Shaping a minibinder against a bacterial E2 family protein

The target, E2 family protein E: MAITSTPPSPRSIRGRAVTVTDVEELLPEADRDFLSAAGYDHTIERVGQQVHVVIRNFPLPRYKPQNADLLIIVPSGYPNAKLDMFWTFPDVFLPNGGIPVKADVHEQHGGRNWQRWSRHIADGKWRPGVDNLRSYMTTVKTELAKGR

The starting binder, 83 residues long: QEEEEEEEAEEDLRFWLMQDLGLDEDSLLGDPEALALLEELVQALLRVAEAGAEDDDDDDDWDSGREIGRAFQERLEARARRQ

Structure prediction before any mutation:
């Protein structure tokens, strides 16, 4: 029996979890609390000068498929800089098979080709220190409820 | 057909908003004020979504949903401070 012949894996770098300190540096506490309180299965990761928040298996009951991962890209100047647009993976289609309005562009992020929803908050309507991920997600949901 | 689409949008909004707020049917059963606030929010956002569906390129609807959501959050926080 070669029970002890297998050395422990020397490379557990891939298995390193994001520490609480790392997450606290990436996103304000209120946004982290919102994601947890809403019960979203999510990840928060620094990508260059931005932070990527992925909500996994976000429900899309009137779309095809009826769930998709939802990406919000947080710019380096947030919350002074606005959140804008949102992304889905895999591609999301209307019940009739059509492409949602302004969702025909794709972007590579983290090895996935995300469908970009090019919907924008008007310049000057973002209120730094007032608007946050919670208020932004309400707008994303309202856009999705349009069904187009 | 039109009535069915409105019901589906309302159900979607309610589901998502309850999830966001950490609410379930049991917590709403015992809290009629919270239920009333949720219903008000759902109806306000439904009107925004319905108006936007008729006007494909109007960015003002995007801003309206955000404003409504923020106002609701403030009311919820004020209510929590009273309890």
């Amino acid at each position: 029996m070669a029970i002890t012949s297998t050395p422990p894996s020397p490379r557990s770098i891939r298995g390193r979890a994001v520490t609480v300190t790392d997450v606290e540096e990436l996103l304000p506490e209120a946004d982290r609390d919102f994601l947890s309180a809403a019960g979203y299965d999510h990840t928060i990761e620094r990508v260059g000068q931005q932070v990527h928040v992925v909500i996994r298996n976000f429900p899309l009951p009137r779309y095809k498929p009826q769930n998709a991962d939802l990406l919000i890209i947080v710019p380096s100047g947030y919350p002074n800089a606005k959140l804008d647009m949102f992304w889905t993976f895999p591609d999301v289609f209307l019940p009739n098979g059509g492409i949602p309005v302004k969702a025909d562009v794709h972007e590579q992020h983290g090895g996935r080709n995300w469908q970009r929803w090019s919907r924008h908050i008007a310049d000057g309507k973002w209120r730094p220190g007032v608007d946050n991920l919670r208020s932004y997600m309400t707008t994303v949901k309202t856009e999705l409820a349009k069904g187009r | 057909q039109e009535e069915e689409e409105e019901e589906e949008a309302e159900e979607d909004l309610r589901f998502w908003l309850m999830q966001d707020l950490g609410l379930d049917e049991d917590s709403l059963l015992g809290d009629p004020e919270a239920l009333a606030l949720l219903e008000e929010l759902v109806q306000a956002l439904l009107r925004v979504a319905e108006a936007g569906a008729e006007d494909d390129d109007d960015d003002d609807d995007w801003d309206s949903g955000r404003e409504i959501g923020r106002a609701f959050q403030e009311r919820l926080e004020a209510r929590a401070r009273r309890q």

The site combines a target helix bearing Thr138, Lys141, Ala145 and Lys146 with nearby patches around Tyr40, Phe58 to Arg62, and Lys125. The binder meets it with helices 1, 3 and 4. Nothing here is measured: every structure and outcome is a computed prediction. Each round changes the baseline, the best binder so far.

How does changing Asp12 to Ala and Gly65 to Leu compare with the start? Prediction: it fares far better, and becomes the baseline. In helix 1, Ala12 packs against target Arg62 where Asp formed a salt bridge. The pose shifts, and binder Glu5 and Glu8 pair with that arginine instead. In helix 4, Leu65 rests on target Thr138, which Gly only grazed. Either change could be responsible.

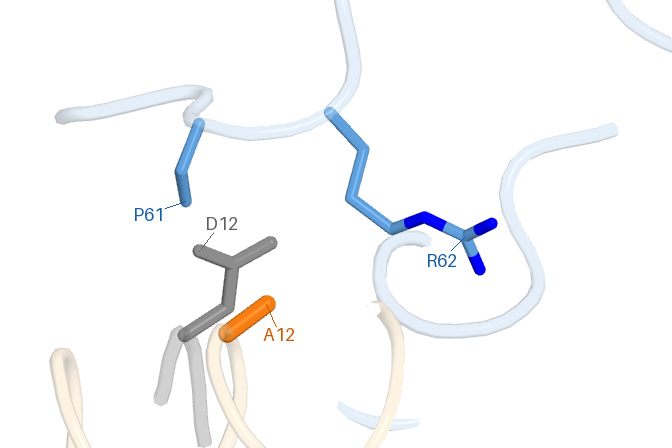
Asp12 to Ala by target Pro61 and Arg62, with old side chains gray, new ones orange and target residues blue throughout the close-ups. Throughout, dashed lines are the polar contacts of just the one model drawn; the text goes by what most predictions agree on, which may be fewer bonds.

Do Ala12 to Pro and Asp20 to Ala make the binder less effective? Prediction: yes, far less, with no reliable placement on the target. Proline tends to disrupt helices, and Ala20 cannot keep Asp's hydrogen bond to target Tyr40 or salt bridge to Lys141. Both are plausible costs.

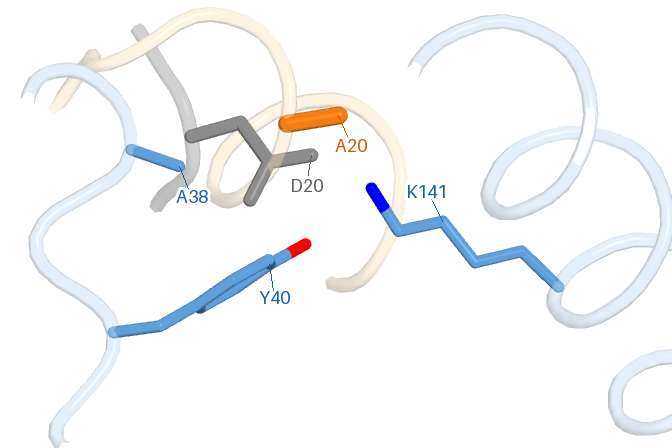
Asp20 to Ala, overlaid on the baseline pose, by target Ala38, Tyr40 and Lys141.

Is binding stronger with Leu13 to Val and Arg66 to Glu? Prediction: no, it appears far weaker, and the pose is uncertain. Leu13 lies across target Lys141, Thr142 and Ala145, which the shorter Val may struggle to cover. Glu66 puts an acid where Arg paired with target Asp131, inviting repulsion.

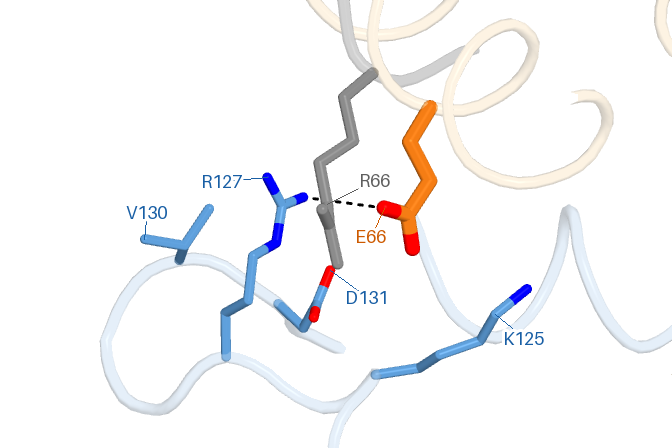
Arg66 to Glu near target Lys125, Arg127, Val130 and Asp131.

How does Trp16 to Leu fare? Prediction: better, and it joins the baseline. Leu keeps the packing on target Phe58, Pro59, Pro61 and Lys141, while giving up Leu144, Ala145 and a hydrogen bond to Pro59's backbone. Binder Ala12 now reaches target Ala145, and binder Asp20 reaches Ala38. A compact hydrophobic side chain may let helix 1 seat more comfortably.

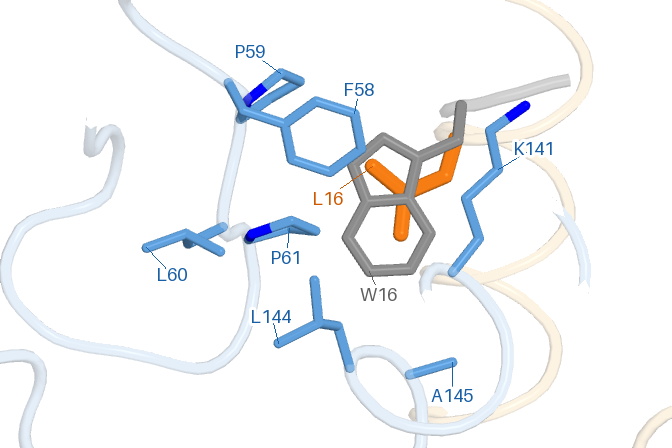
Trp16 to Leu among target Phe58, Pro59, Pro61, Lys141, Leu144 and Ala145.

Do Ala9 to Gln and Ala49 to Ile reduce effectiveness? Prediction: yes, the binder is less effective. Position 9 stays at the fringe. In helix 3, Ile49 packs on target Thr142 and Lys146 but loses Ala's backbone hydrogen bond to Lys146. The pose shifts and binder Leu13 leaves target Lys141 and Thr142, perhaps displaced by the added bulk.

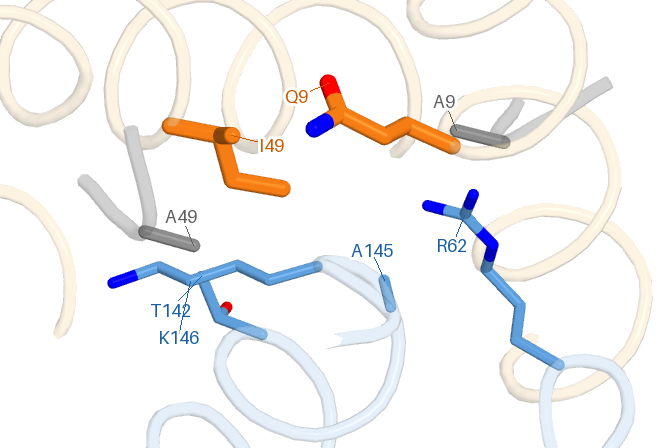
Ala9 to Gln and Ala49 to Ile, overlaid on the new pose, by target Arg62, Thr142, Ala145 and Lys146.

Do Ala12 to Gln and Ala49 to Leu strengthen binding? Prediction: no, it looks far weaker, with no dependable pose. Both alanines sit close to the target, Ala12 at Arg62 and Ala145, and Ala49 at Lys146. Longer side chains may not fit.

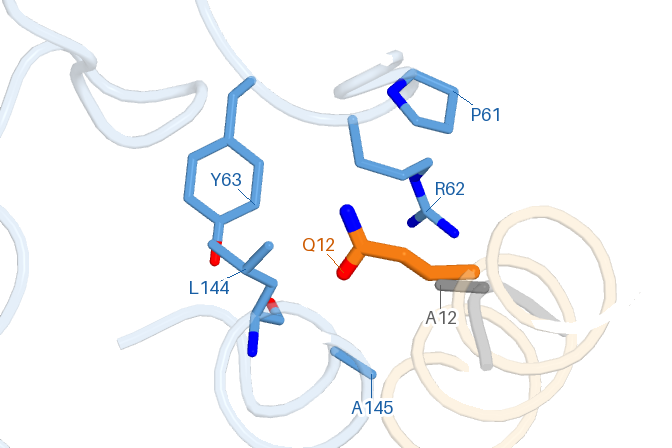
Ala12 to Gln near target Pro61, Arg62 and Ala145.

How do Leu13 to Asp and Ala49 to Trp compare with the baseline? Prediction: far worse. The binder adopts a different pose, with Trp49 against target Arg62 and Lys146, hydrogen bonding to the latter's backbone. Asp13 only brushes Arg62, abandoning Leu's place on the target helix. A charge probably suits that packing role poorly.

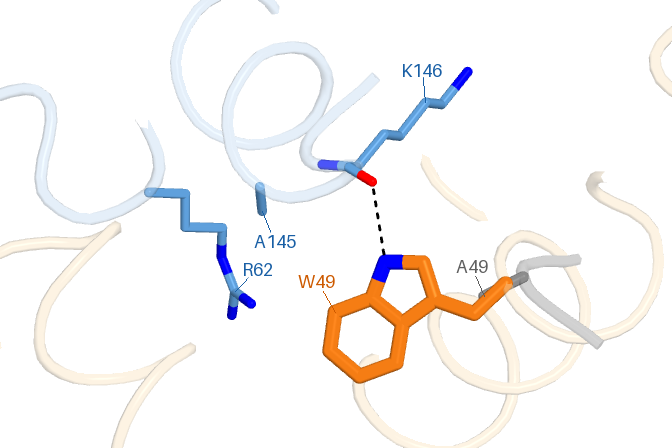
Ala49 to Trp, overlaid on the new pose, by target Arg62, Ala145 and Lys146.

Does Trp62 to His make the binder less effective? Prediction: yes, less effective. This helix 4 residue trades packing on target Lys125 for a hydrogen bond to the backbone of His120. The pose shifts, and binder Asp20 loses its packing on target Ala38 and Tyr40. The smaller ring may support the original arrangement less well.

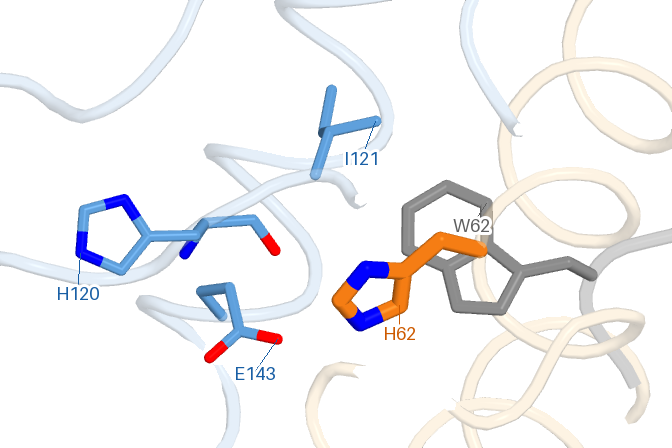
Trp62 to His, overlaid on the new pose, by target His120, Ile121 and Glu143.

Does Leu16 to Ala bind more strongly? Prediction: no, far more weakly, and no convincing complex emerges. A methyl group probably cannot fill the space between target Phe58, Pro59, Pro61 and Lys141. Leu improves on Trp here, but shrinking has a limit.

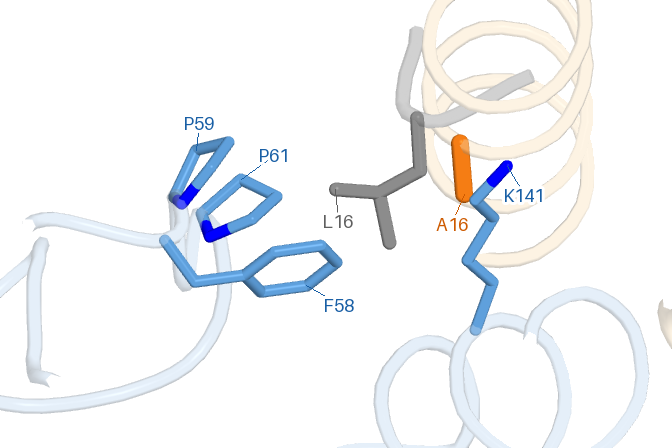
Leu16 to Ala, overlaid on the baseline pose, among target Phe58, Pro59, Pro61 and Lys141.

How does the pairing of Leu13 to Gln and Asp59 to Phe fare? Prediction: far worse. Gln13 hydrogen bonds to target Thr142 but leaves Lys141. In helix 4, Phe59 exchanges a salt bridge with target Lys125 for broad packing around Phe86, Ile121 and Tyr136. The pose shifts, and binder Asp20 stops packing on target Ala38 and Tyr40. An extensive new contact need not improve the whole.

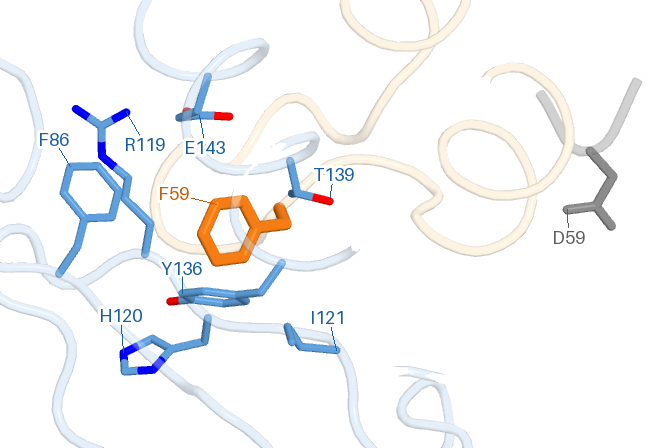
Asp59 to Phe, overlaid on the new pose, among target Phe86, His120, Ile121 and Tyr136.

Is the binder less effective with Leu16 to Met and Asp20 to Glu? Prediction: yes, far less. In a shifted pose, Glu20 keeps the bonds to target Tyr40 and Lys141 but leaves Ala38. Met16 retains target Phe58 and Lys141 but loses both prolines, suggesting that an unbranched chain fills this space poorly, though the changes are not separated.

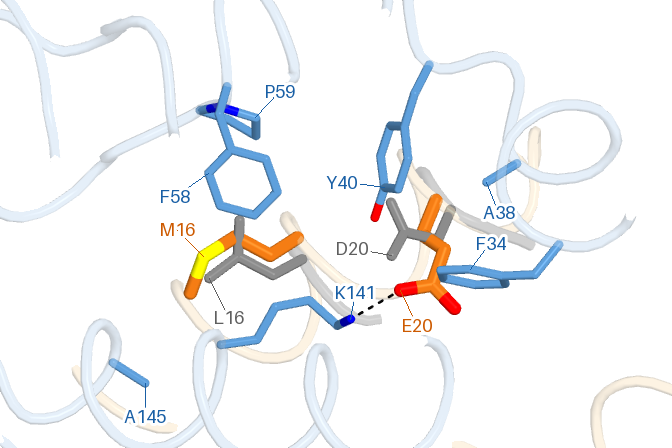
Leu16 to Met and Asp20 to Glu by target Tyr40, Phe58, Pro59 and Lys141.

Does Leu17 to Lys tighten binding? Prediction: no, it appears far weaker, with no trustworthy pose. Leu17, in helix 1, only skims target Thr138 and Lys141, so its contacts hardly explain the drop. Lys might repel target Lys141 or disturb the binder's own packing.

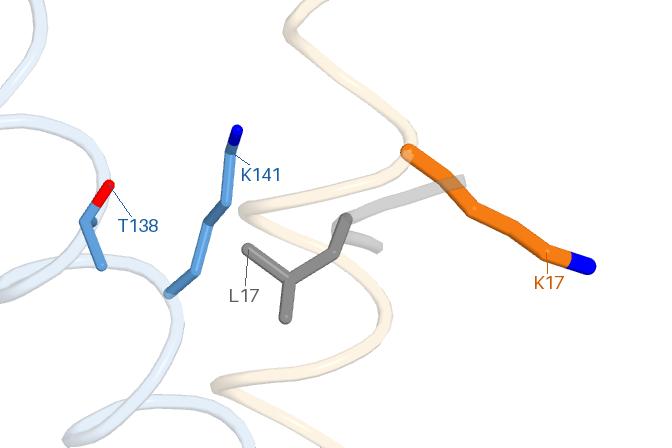
Leu17 to Lys, overlaid on the baseline pose, by target Thr138 and Lys141.

How do Asp20 to Ser and Ala49 to Leu fare together? Prediction: far worse, without a credible placement. Ser cannot form Asp's salt bridge to target Lys141, and Leu again adds bulk beside target Lys146. Either could be the cause.

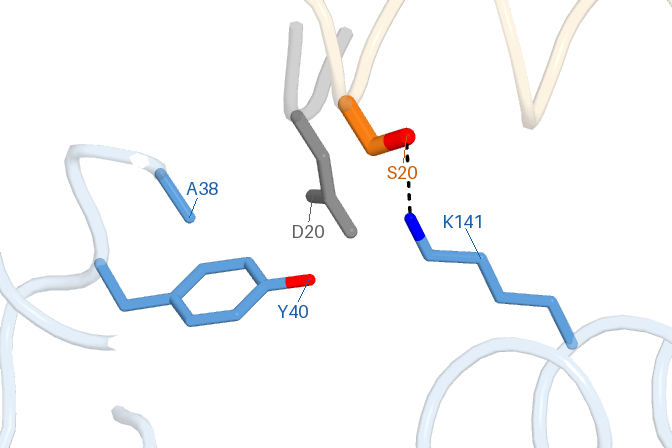
Asp20 to Ser near target Ala38, Tyr40 and Lys141.

Do Glu5 to Arg and Leu17 to Val lower effectiveness? Prediction: yes, by a wide margin. In helix 1, Arg5 replaces a salt bridge to target Arg62 with a glancing approach between like charges. Val17 has no consistent contact, and binder Leu13 and Leu45 lose target Lys141 and Thr138, respectively. The interface seems to loosen more widely.

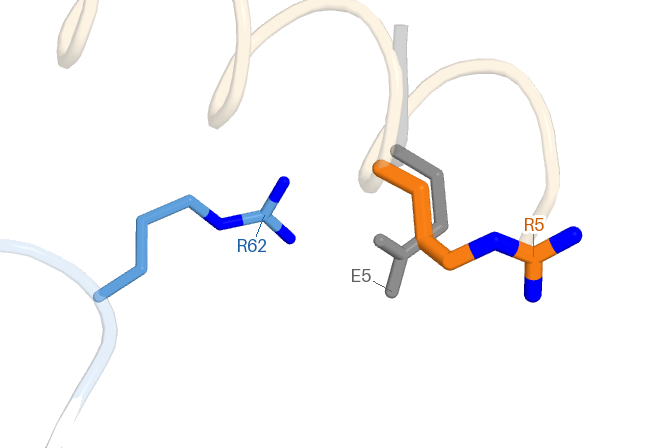
Glu5 to Arg beside target Arg62.

Is binding stronger with Asp20 to Glu and Gly69 to Gln? Prediction: yes, it appears stronger, and both enter the baseline. Glu20 keeps the bonds to target Tyr40 and Lys141 and packs on Phe34 in place of Ala38. Binder Leu17 now rests on target Lys141. Gln69 only grazes target Thr138, but may steady helix 4 better than Gly. Neither earns sole credit, though the result points toward Met16 as the earlier problem.

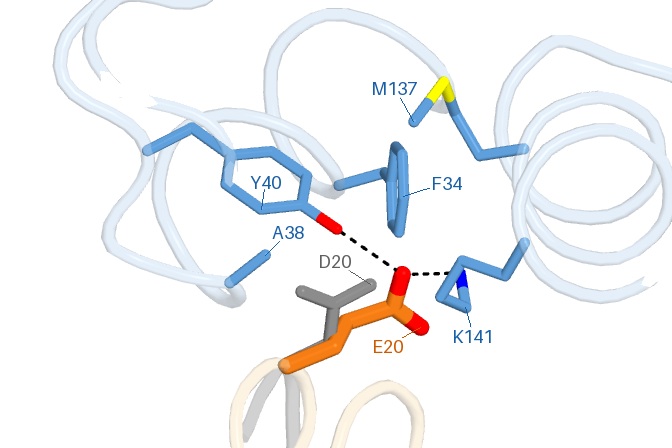
Asp20 to Glu among target Phe34, Ala38, Tyr40, Met137 and Lys141.

How do Ala53 to Asp and Trp62 to His compare with the baseline? Prediction: about equally, so neither is kept. Asp53, in a loop, gains salt bridges to target Lys146 and Arg148 but lies near the acidic Glu143. His62 keeps Trp's packing on target Lys125 this time, while binder Leu13 loses target Ala145. Gains and losses may cancel.

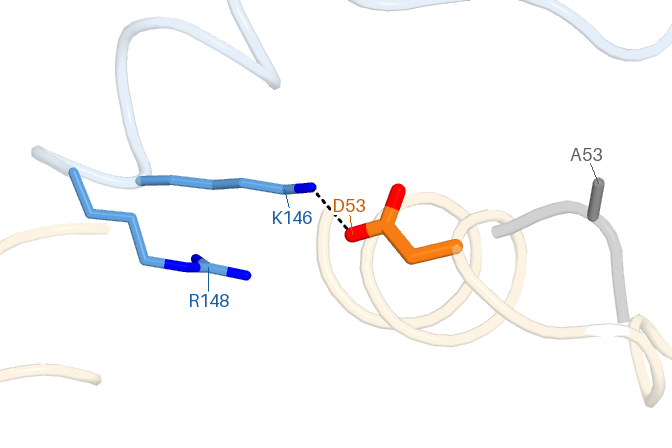
Ala53 to Asp, overlaid on the new pose, by target Lys146 and Arg148.

The best design carries Ala12, Leu16, Glu20, Leu65 and Gln69. It is predicted to be far better than the start, with a confidently modelled interface.

Its sequence: QEEEEEEEAEEALRFLLMQELGLDEDSLLGDPEALALLEELVQALLRVAEAGAEDDDDDDDWDSLREIQRAFQERLEARARRQ

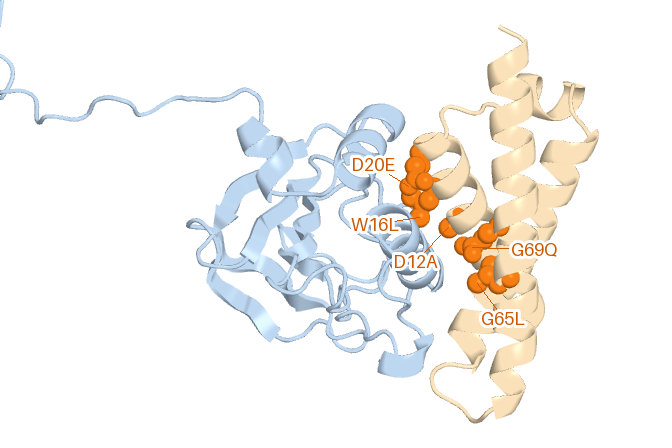
The final complex, with the target pale blue, the binder pale orange and changed side chains as orange spheres.

The predictions favor a snug, mostly hydrophobic face on helix 1. Leu16 fills the space by target Phe58, Pro59 and Pro61, doing better than Trp and far better than Ala. Leu13 and Leu17 lie against target Lys141, and Ala12 fits by Arg62 and Ala145. Acids flank this face, with binder Glu8 at target Arg62 and binder Glu20 at Tyr40 and Lys141. Helix 3 offers Leu45 to target Thr138 and a small Ala49 to Lys146, while helix 4 meets target Lys125 with Asp59, Trp62 and Arg66.

The predictions argue against Lys at binder position 17 and, less firmly because the evidence comes from paired changes, against bulk at 12 or 49, polar residues at 13, and losing the acid at 20. New contacts elsewhere seem worth little if they unseat helix 1.